Interviewer: The binder covers a surface of helices and loops, mixing nonpolar patches with positive charges, on dihydrofolate reductase from a Betaproteobacteria bacterium.

The target sequence is MSFDRRAQGVCLVVAYARQRVIGRDGAMPWHLPEDLKHFRSLTLDASIVMGRQTFESIGKALPRRRNIVITRNPSWHCEGAVVATSFEQALALAAPGEVYIIGGGQIYQIALAHADRAVVTEIELEVAGDTYFPELAPTCWAEVAHIKGISSQGLSYRFVDYRRTHS

The starting binder, a 78-residue minibinder, is QYKFDFSEEEMKKGFKDLAEVLKNSEKGKELIKKYGAIDATFFYGNYKELEKLLKKKGYSKKEANKIYDEALEYAFKQ

A model of the two together, with the target as the first chain:
Amino acid sequence: MSFDRRAQGVCLVVAYARQRVIGRDGAMPWHLPEDLKHFRSLTLDASIVMGRQTFESIGKALPRRRNIVITRNPSWHCEGAVVATSFEQALALAAPGEVYIIGGGQIYQIALAHADRAVVTEIELEVAGDTYFPELAPTCWAEVAHIKGISSQGLSYRFVDYRRTHS
Amino acid sequence: QYKFDFSEEEMKKGFKDLAEVLKNSEKGKELIKKYGAIDATFFYGNYKELEKLLKKKGYSKKEANKIYDEALEYAFKQ
Repeated sequence: MSFDRRAQGVCLVVAYARQRVIGRDGAMPWHLPEDLKHFRSLTLDASIVMGRQTFESIGKALPRRRNIVITRNPSWHCEGAVVATSFEQALALAAPGEVYIIGGGQIYQIALAHADRAVVTEIELEVAGDTYFPELAPTCWAEVAHIKGISSQGLSYRFVDYRRTHS
Repeated sequence: QYKFDFSEEEMKKGFKDLAEVLKNSEKGKELIKKYGAIDATFFYGNYKELEKLLKKKGYSKKEANKIYDEALEYAFKQ
């Protein structure tokens, strides 16, 4: 189950709990295998853009994607990753096609000004957090599709496709 | 390329060894209990932790990466 990929554009990809919590102490405070499958289906064979901390929390470049990692550290490198020193450079280094922004919180904040789509997993979970996804203002963003689900552990969630409504 | 470089028998052994290394930790046992062996791979931690365990089993860096990637591809298709 996945949403369509576009020929171009900048798409935020995120999963968050209630109040847009995306992290606690550098990790996601939930385990949702369905979201990992959704993420892979959406991003396979595309460019993914992330901050260094997000890359290191994964621990390797993801296969069959162009992994672009933003860091201000000119000495940082990792096999399978393309290094960018700014968000604009990351976009310039992306392969043709839709570009997916996968976090973390600082990168989402920067990318929001450039994004015209957000594929969001909304998880019905109340959890304390220290990292948040910025609000998609309802006056500028509209839901165009959703898919509801319940995980094997009983977490209710929605996969939602949001599009920017005003340029 | 991992999908074409490993024989079916070598990949089966790799998956058994992956499951074994997960079972040999309290973290891995708990994840397997909650999610099953396949999905537990997703949540064990960052890949570098699992790579170290597979290397102790005698796999090279490239072999560990192939085993992990194939396990995730298998789980993705379930």

How does it sit?

Designer: Structures and outcomes here are all modeled, so read every binding effect as a prediction. Binder Y35, D39, F42 and F43 cover the target around H31, P33 and L36. Binder N46 and Y47 follow the target loop from E56 to K60, and the binder's fifth helix meets target K60 and R40. Each trial alters the parent, meaning the best design so far.

Interviewer: What happens with D39E, F43Y, Y68E and E73F?

Designer: The variant is far less likely to bind, by the model, and has no reliable pose. In the parent, binder D39 and F43 rest on target P33, Y68 lies against target K60, and E73 pairs with target R40. Removing that salt bridge and adding a hydroxyl to a largely nonpolar contact could both hurt.

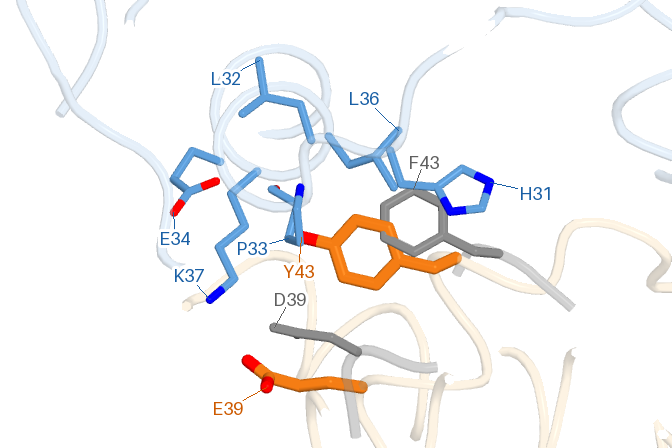
Binder F43Y and D39E on the parent's pose near target H31, P33 and L36, with old side chains gray, new ones orange and target residues blue. Throughout, dashed lines are the polar contacts of just the one model drawn; the text goes by what most predictions agree on, which may be fewer bonds.

Interviewer: And F43L with N46L?

Designer: The predicted effect is strongly negative. Binder F43, in the third helix, covers target H31, L32, P33 and L36, while loop residue N46 hydrogen-bonds to the backbone of target E56. Leucine cannot make that side-chain bond, but with no dependable pose I can't apportion the loss.

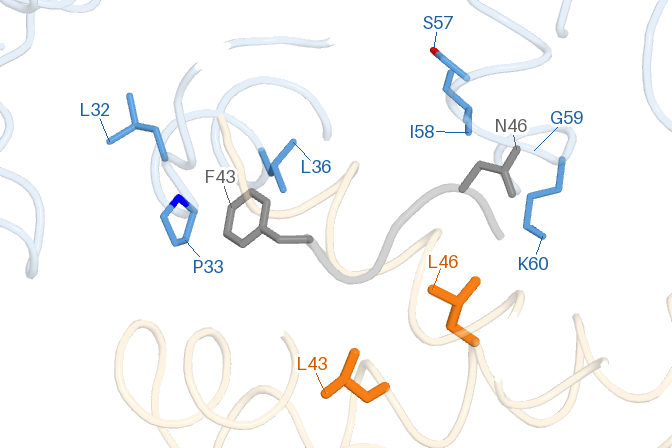
Binder N46L and F43L on the parent's pose, with target P33, L36, S57 and I58.

Interviewer: What about K34H and Y47S?

Designer: The pair underperforms badly in silico, leaving the placement uncertain. The parent's K34 makes a backbone hydrogen bond with target Q153. Its Y47, in the fourth helix, bonds backbone to backbone with target I58 and lies over G59 and K60. Serine keeps the backbone groups but loses the ring that may hold them in position.

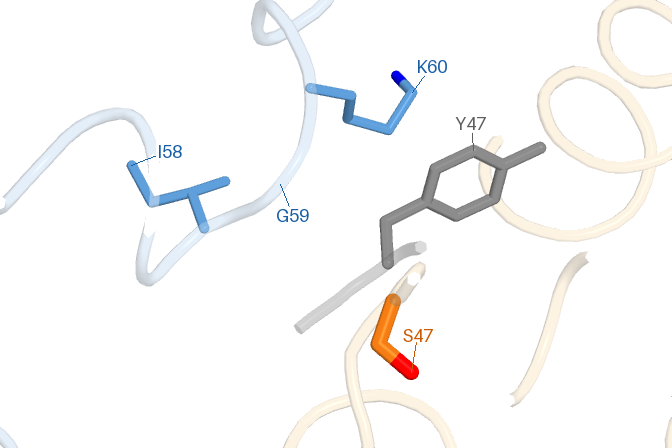
Binder Y47S on the parent's pose, beside target I58, G59 and K60.

Interviewer: How do F43Y, Y47I, L72R and F76L fare?

Designer: This variant is predicted to bind much more weakly, and no clear pose emerges. It alters the binder's rings at 43 and 47, and the one at 76 that covers target K37, R40 and S41. Binder L72 only grazes target R40, but an arginine there might be repelled.

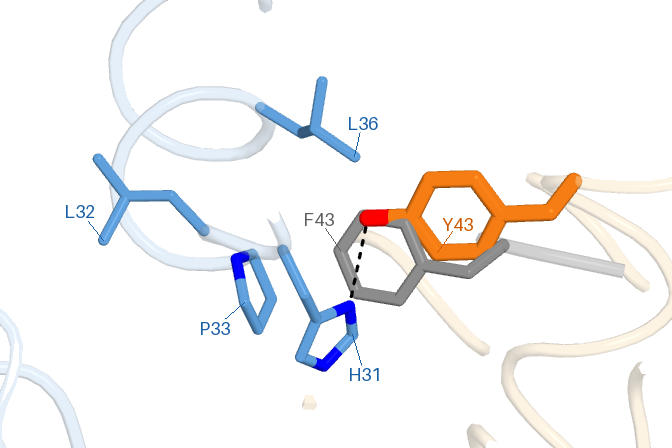
Binder F43Y beside target H31, L32, P33 and L36.

Interviewer: What do D39E, Y68F, L72M and F76D do?

Designer: They make binding far less likely, by the model, with no trustworthy placement. The first three are conservative. F76D puts a short, charged group where a ring lay along target K37 and R40. Those side chains have long nonpolar stems, so an opposite charge may be a poor substitute for packing.

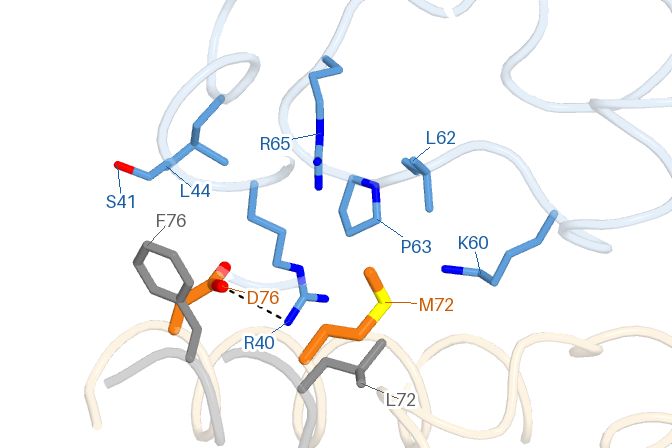
Binder F76D and L72M, with target R40, S41, L44 and P63.

Interviewer: And D5N, F43L, N65S and L72M?

Designer: This set outperforms the parent in silico, and all four swaps carry forward. Binder L43 keeps target H31 and P33 but no longer reaches L32 or L36. S65 preserves the hydrogen bond to target K60, and neither N5 nor M72 has a steady contact. These contacts don't explain the gain, though leucine at 43 is evidently tolerable in this setting.

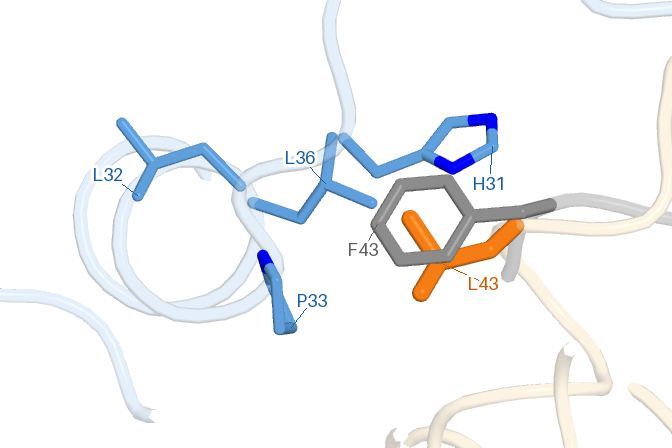
Binder F43L beside target H31, L32, P33 and L36.

Interviewer: What comes of Y35T, F42Q, L43N and Y47L?

Designer: The predicted effect is negative and large. Binder Y35, F42 and L43 all lean on target P33, and Y47 covers target G59 and K60. Proline offers a nonpolar ring, so smaller or more polar neighbors probably suit it poorly. The model finds no convincing pose.

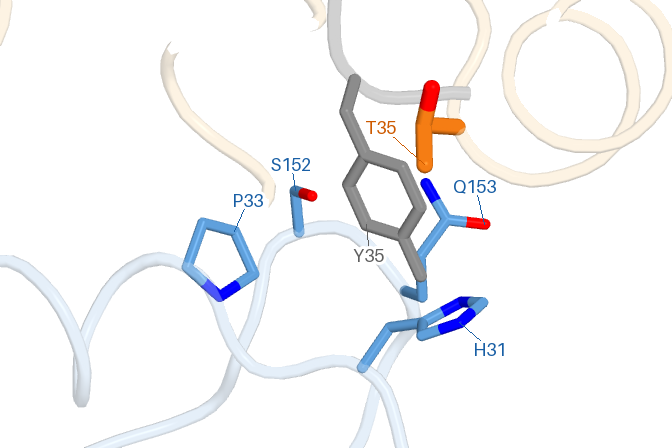
Binder Y35T on the parent's pose, near target H31, P33 and Q153.

Interviewer: How about D17L, F42E, L43Y and Y74F?

Designer: Much weaker binding is predicted, without a settled pose. Binder 17 and 74 have no steady target contact in the parent. F42E, however, brings a charge to target P33 and L36, where shedding its water would probably be costly. Tyrosine at 43 again appears in a losing variant, though never alone.

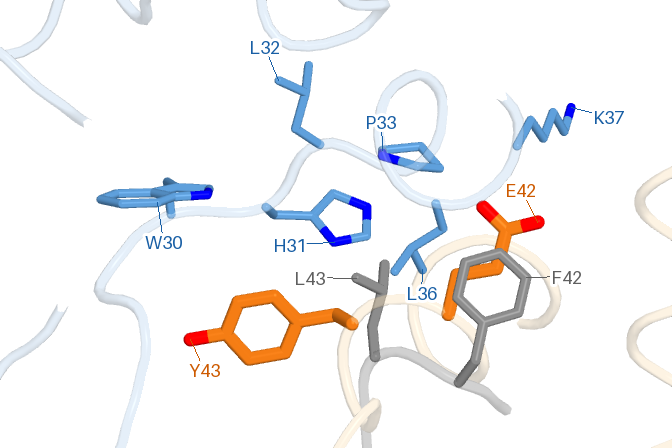
Binder L43Y and F42E near target H31, P33 and L36.

Interviewer: What about Y35R, N46D, Y47G and E73Q?

Designer: In silico they underperform by a wide margin, and the binder's position is unresolved. Binder Y35 had covered target H31, P33 and Q153, and N46 had rested on target S57 and I58. Glycine strips away the ring at 47, and glutamine removes the charge that paired with target R40. Any of these could matter.

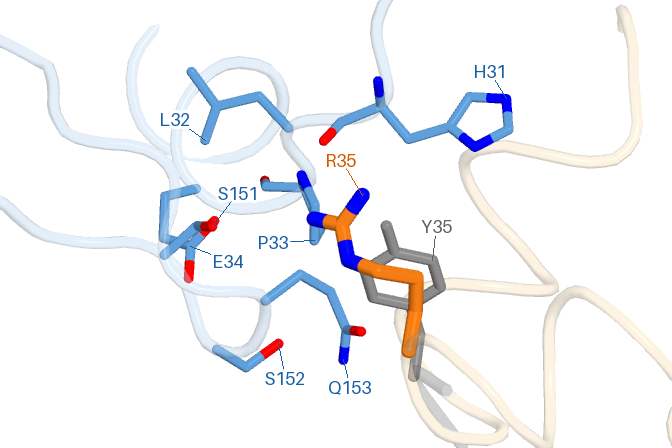
Binder Y35R on the parent's pose, near target H31, P33 and Q153.

Interviewer: And L43N, S65D, Y68Q and A75N?

Designer: By the model, binding becomes far less likely, and no pose is credible. Binder S65 and Y68 both engage target K60, while A75 only brushes target K37. Aspartate might suit a lysine, but it arrives with the loss of the ring at 68 and a polar group at 43, facing target P33.

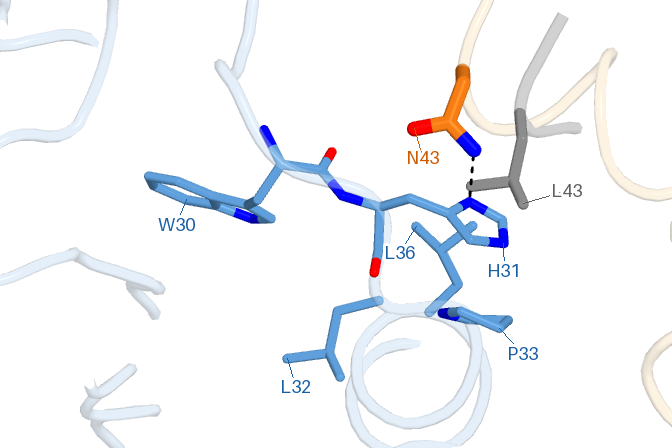
Binder L43N beside target H31, P33 and L36.

Interviewer: What do L43V and D69E give?

Designer: A strongly negative predicted effect, again without a firm pose. Valine is shorter than leucine and may fall short of target H31 and P33. Glutamate keeps the charge of binder D69, but its extra length may disturb the salt bridge to target K60 and the contact with P63. Keeping the chemical class doesn't guarantee the fit.

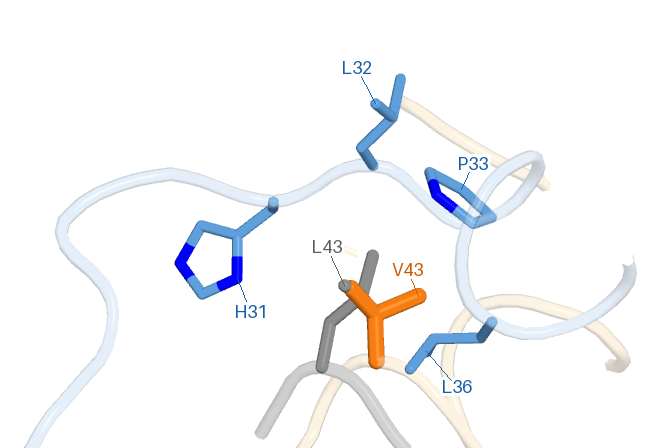
Binder L43V beside target H31, L32, P33 and L36.

Interviewer: How do F4E and E70N fare?

Designer: The variant is predicted to bind more tightly and becomes the parent. Neither position had a steady contact. Now the pose shifts, and E4, in the binder's N-terminal loop, just reaches target R64. Binder Y2 bonds backbone to backbone with R64 and lies against it and R65, while binder K34 lets go of target Q153 and Y35 leaves target H31. The acid may draw the loop toward the arginines, but the swaps aren't separated.

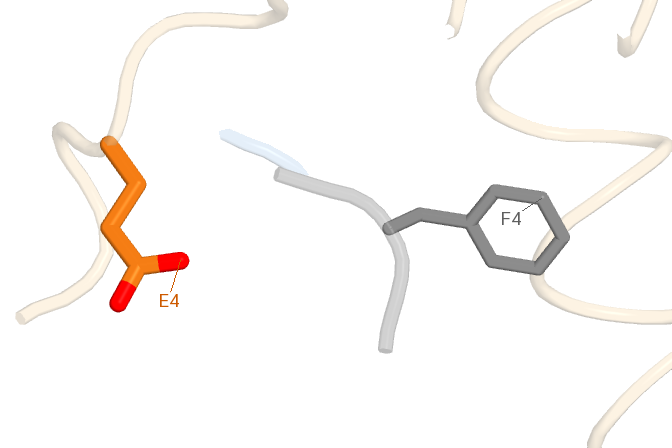
Binder F4E, with the old binder laid onto the new pose and no target residue close enough to draw.

Interviewer: What about K16E, D17I, F43 restored by L43F, and F76L?

Designer: Together they outperform the parent in silico and are all kept. Binder F43 adds target H31 to the P33 and Q153 that leucine touched, plausibly through its broader face. L76 covers target L36, K37 and R40 as phenylalanine did, and 16 and 17, in the first helix, stay off the interface. Binder N46 and Y47 gain hydrogen bonds to the backbones of target S57 and I58, while binder F42 loses target K37 and K48 loses target E56 and S57. No single swap can take the credit.

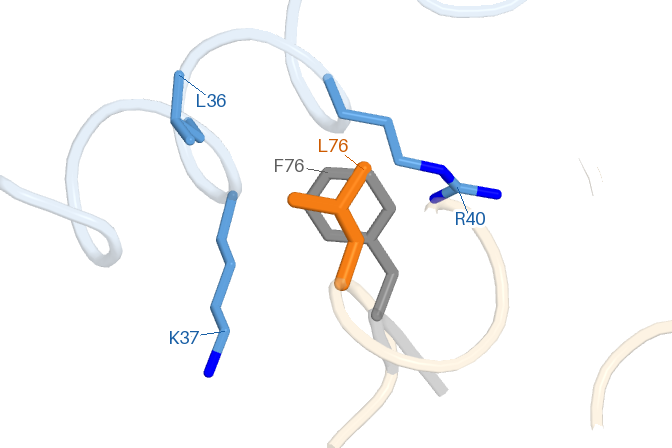
Binder F76L beside target L36, K37 and R40.

Interviewer: And Y2L, K3H, Y35E and F43Q?

Designer: This one is less likely to bind, by the model. Binder Y2 had spread over target D45, R64, R65 and R66, whereas L2 merely grazes R64. H3 holds target D45 more loosely than K3 did, and binder F6 loses target R64. E35 and Q43 gain hydrogen bonds to target Q153 and H31, but Q43 leaves P33. The new bonds apparently don't repay the lost packing.

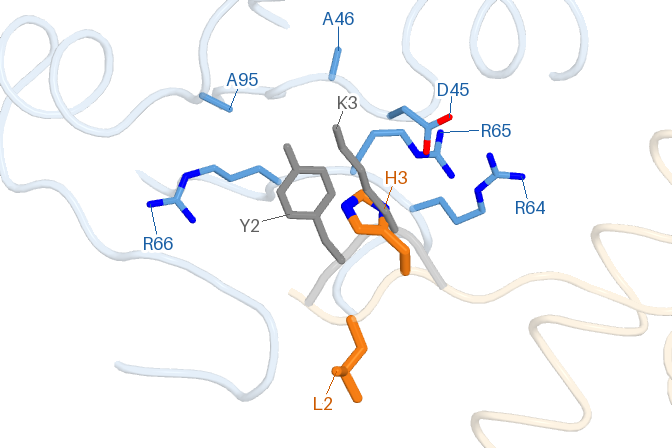
Binder Y2L and K3H near target D45, R64, R65 and R66.

Interviewer: What happens with K3P, E4F, F43L and L76F?

Designer: The variant is predicted to bind far more weakly. Binder P3 loses target D45, and F4 gives up E4's backbone hydrogen bond to target R64. Binder Y2 also loses its bond to R64, suggesting that the loop loosens. L43 drops target H31, and binder N46 loses its bond to target S57. F76 touches the same residues as leucine, and binder F42's regained contact with target K37 evidently doesn't compensate.

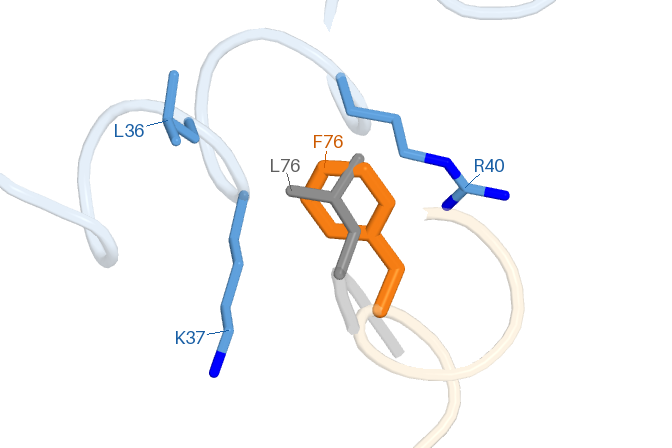
Binder L76F beside target L36, K37 and R40.

Interviewer: Which design is best overall?

Designer: The one carrying F4E, D5N, K16E, D17I, N65S, E70N, L72M and F76L, with phenylalanine back at 43. It far outperforms the start in silico, and its predicted interface is confident.

Its sequence is QYKENFSEEEMKKGFEILAEVLKNSEKGKELIKKYGAIDATFFYGNYKELEKLLKKKGYSKKEASKIYDNAMEYALKQ

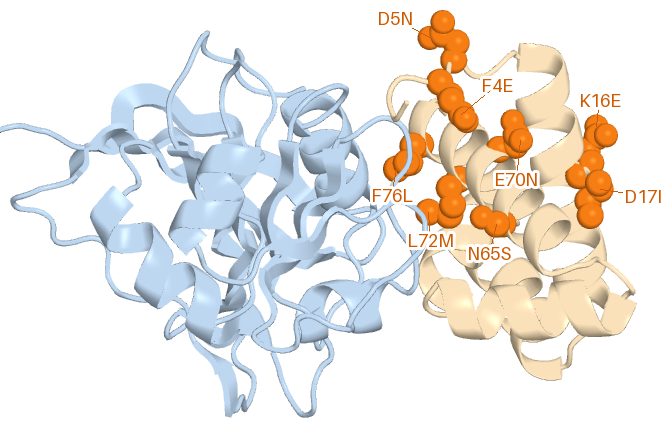
The final complex, with the target pale blue, the binder pale orange and side chains that differ from the start as orange spheres.

Interviewer: So what does this target want from a binder?

Designer: The predictions favor nonpolar cover for target H31, P33 and L36, from binder F42 and F43, with Y35 nearby on target Q153. Leucine can serve at 43 in some settings, and either leucine or phenylalanine at 76. Along target S57 to K60, they favor N46 and Y47 for backbone bonding and packing. Target K60 takes a small hydrogen-bonding side chain at binder 65, a ring at 68 and aspartate at 69, while target R40 pairs with binder E73. Binder Y2, K3, E4 and F6 extend the interface onto target D45 and P63 to R66.

The predictions argue against polar or charged groups at binder 42 and 43, aspartate at 76, replacing Y47, removing the acid at 73 and disrupting the N-terminal loop. Since the swaps always come in groups, each of those preferences remains an inference.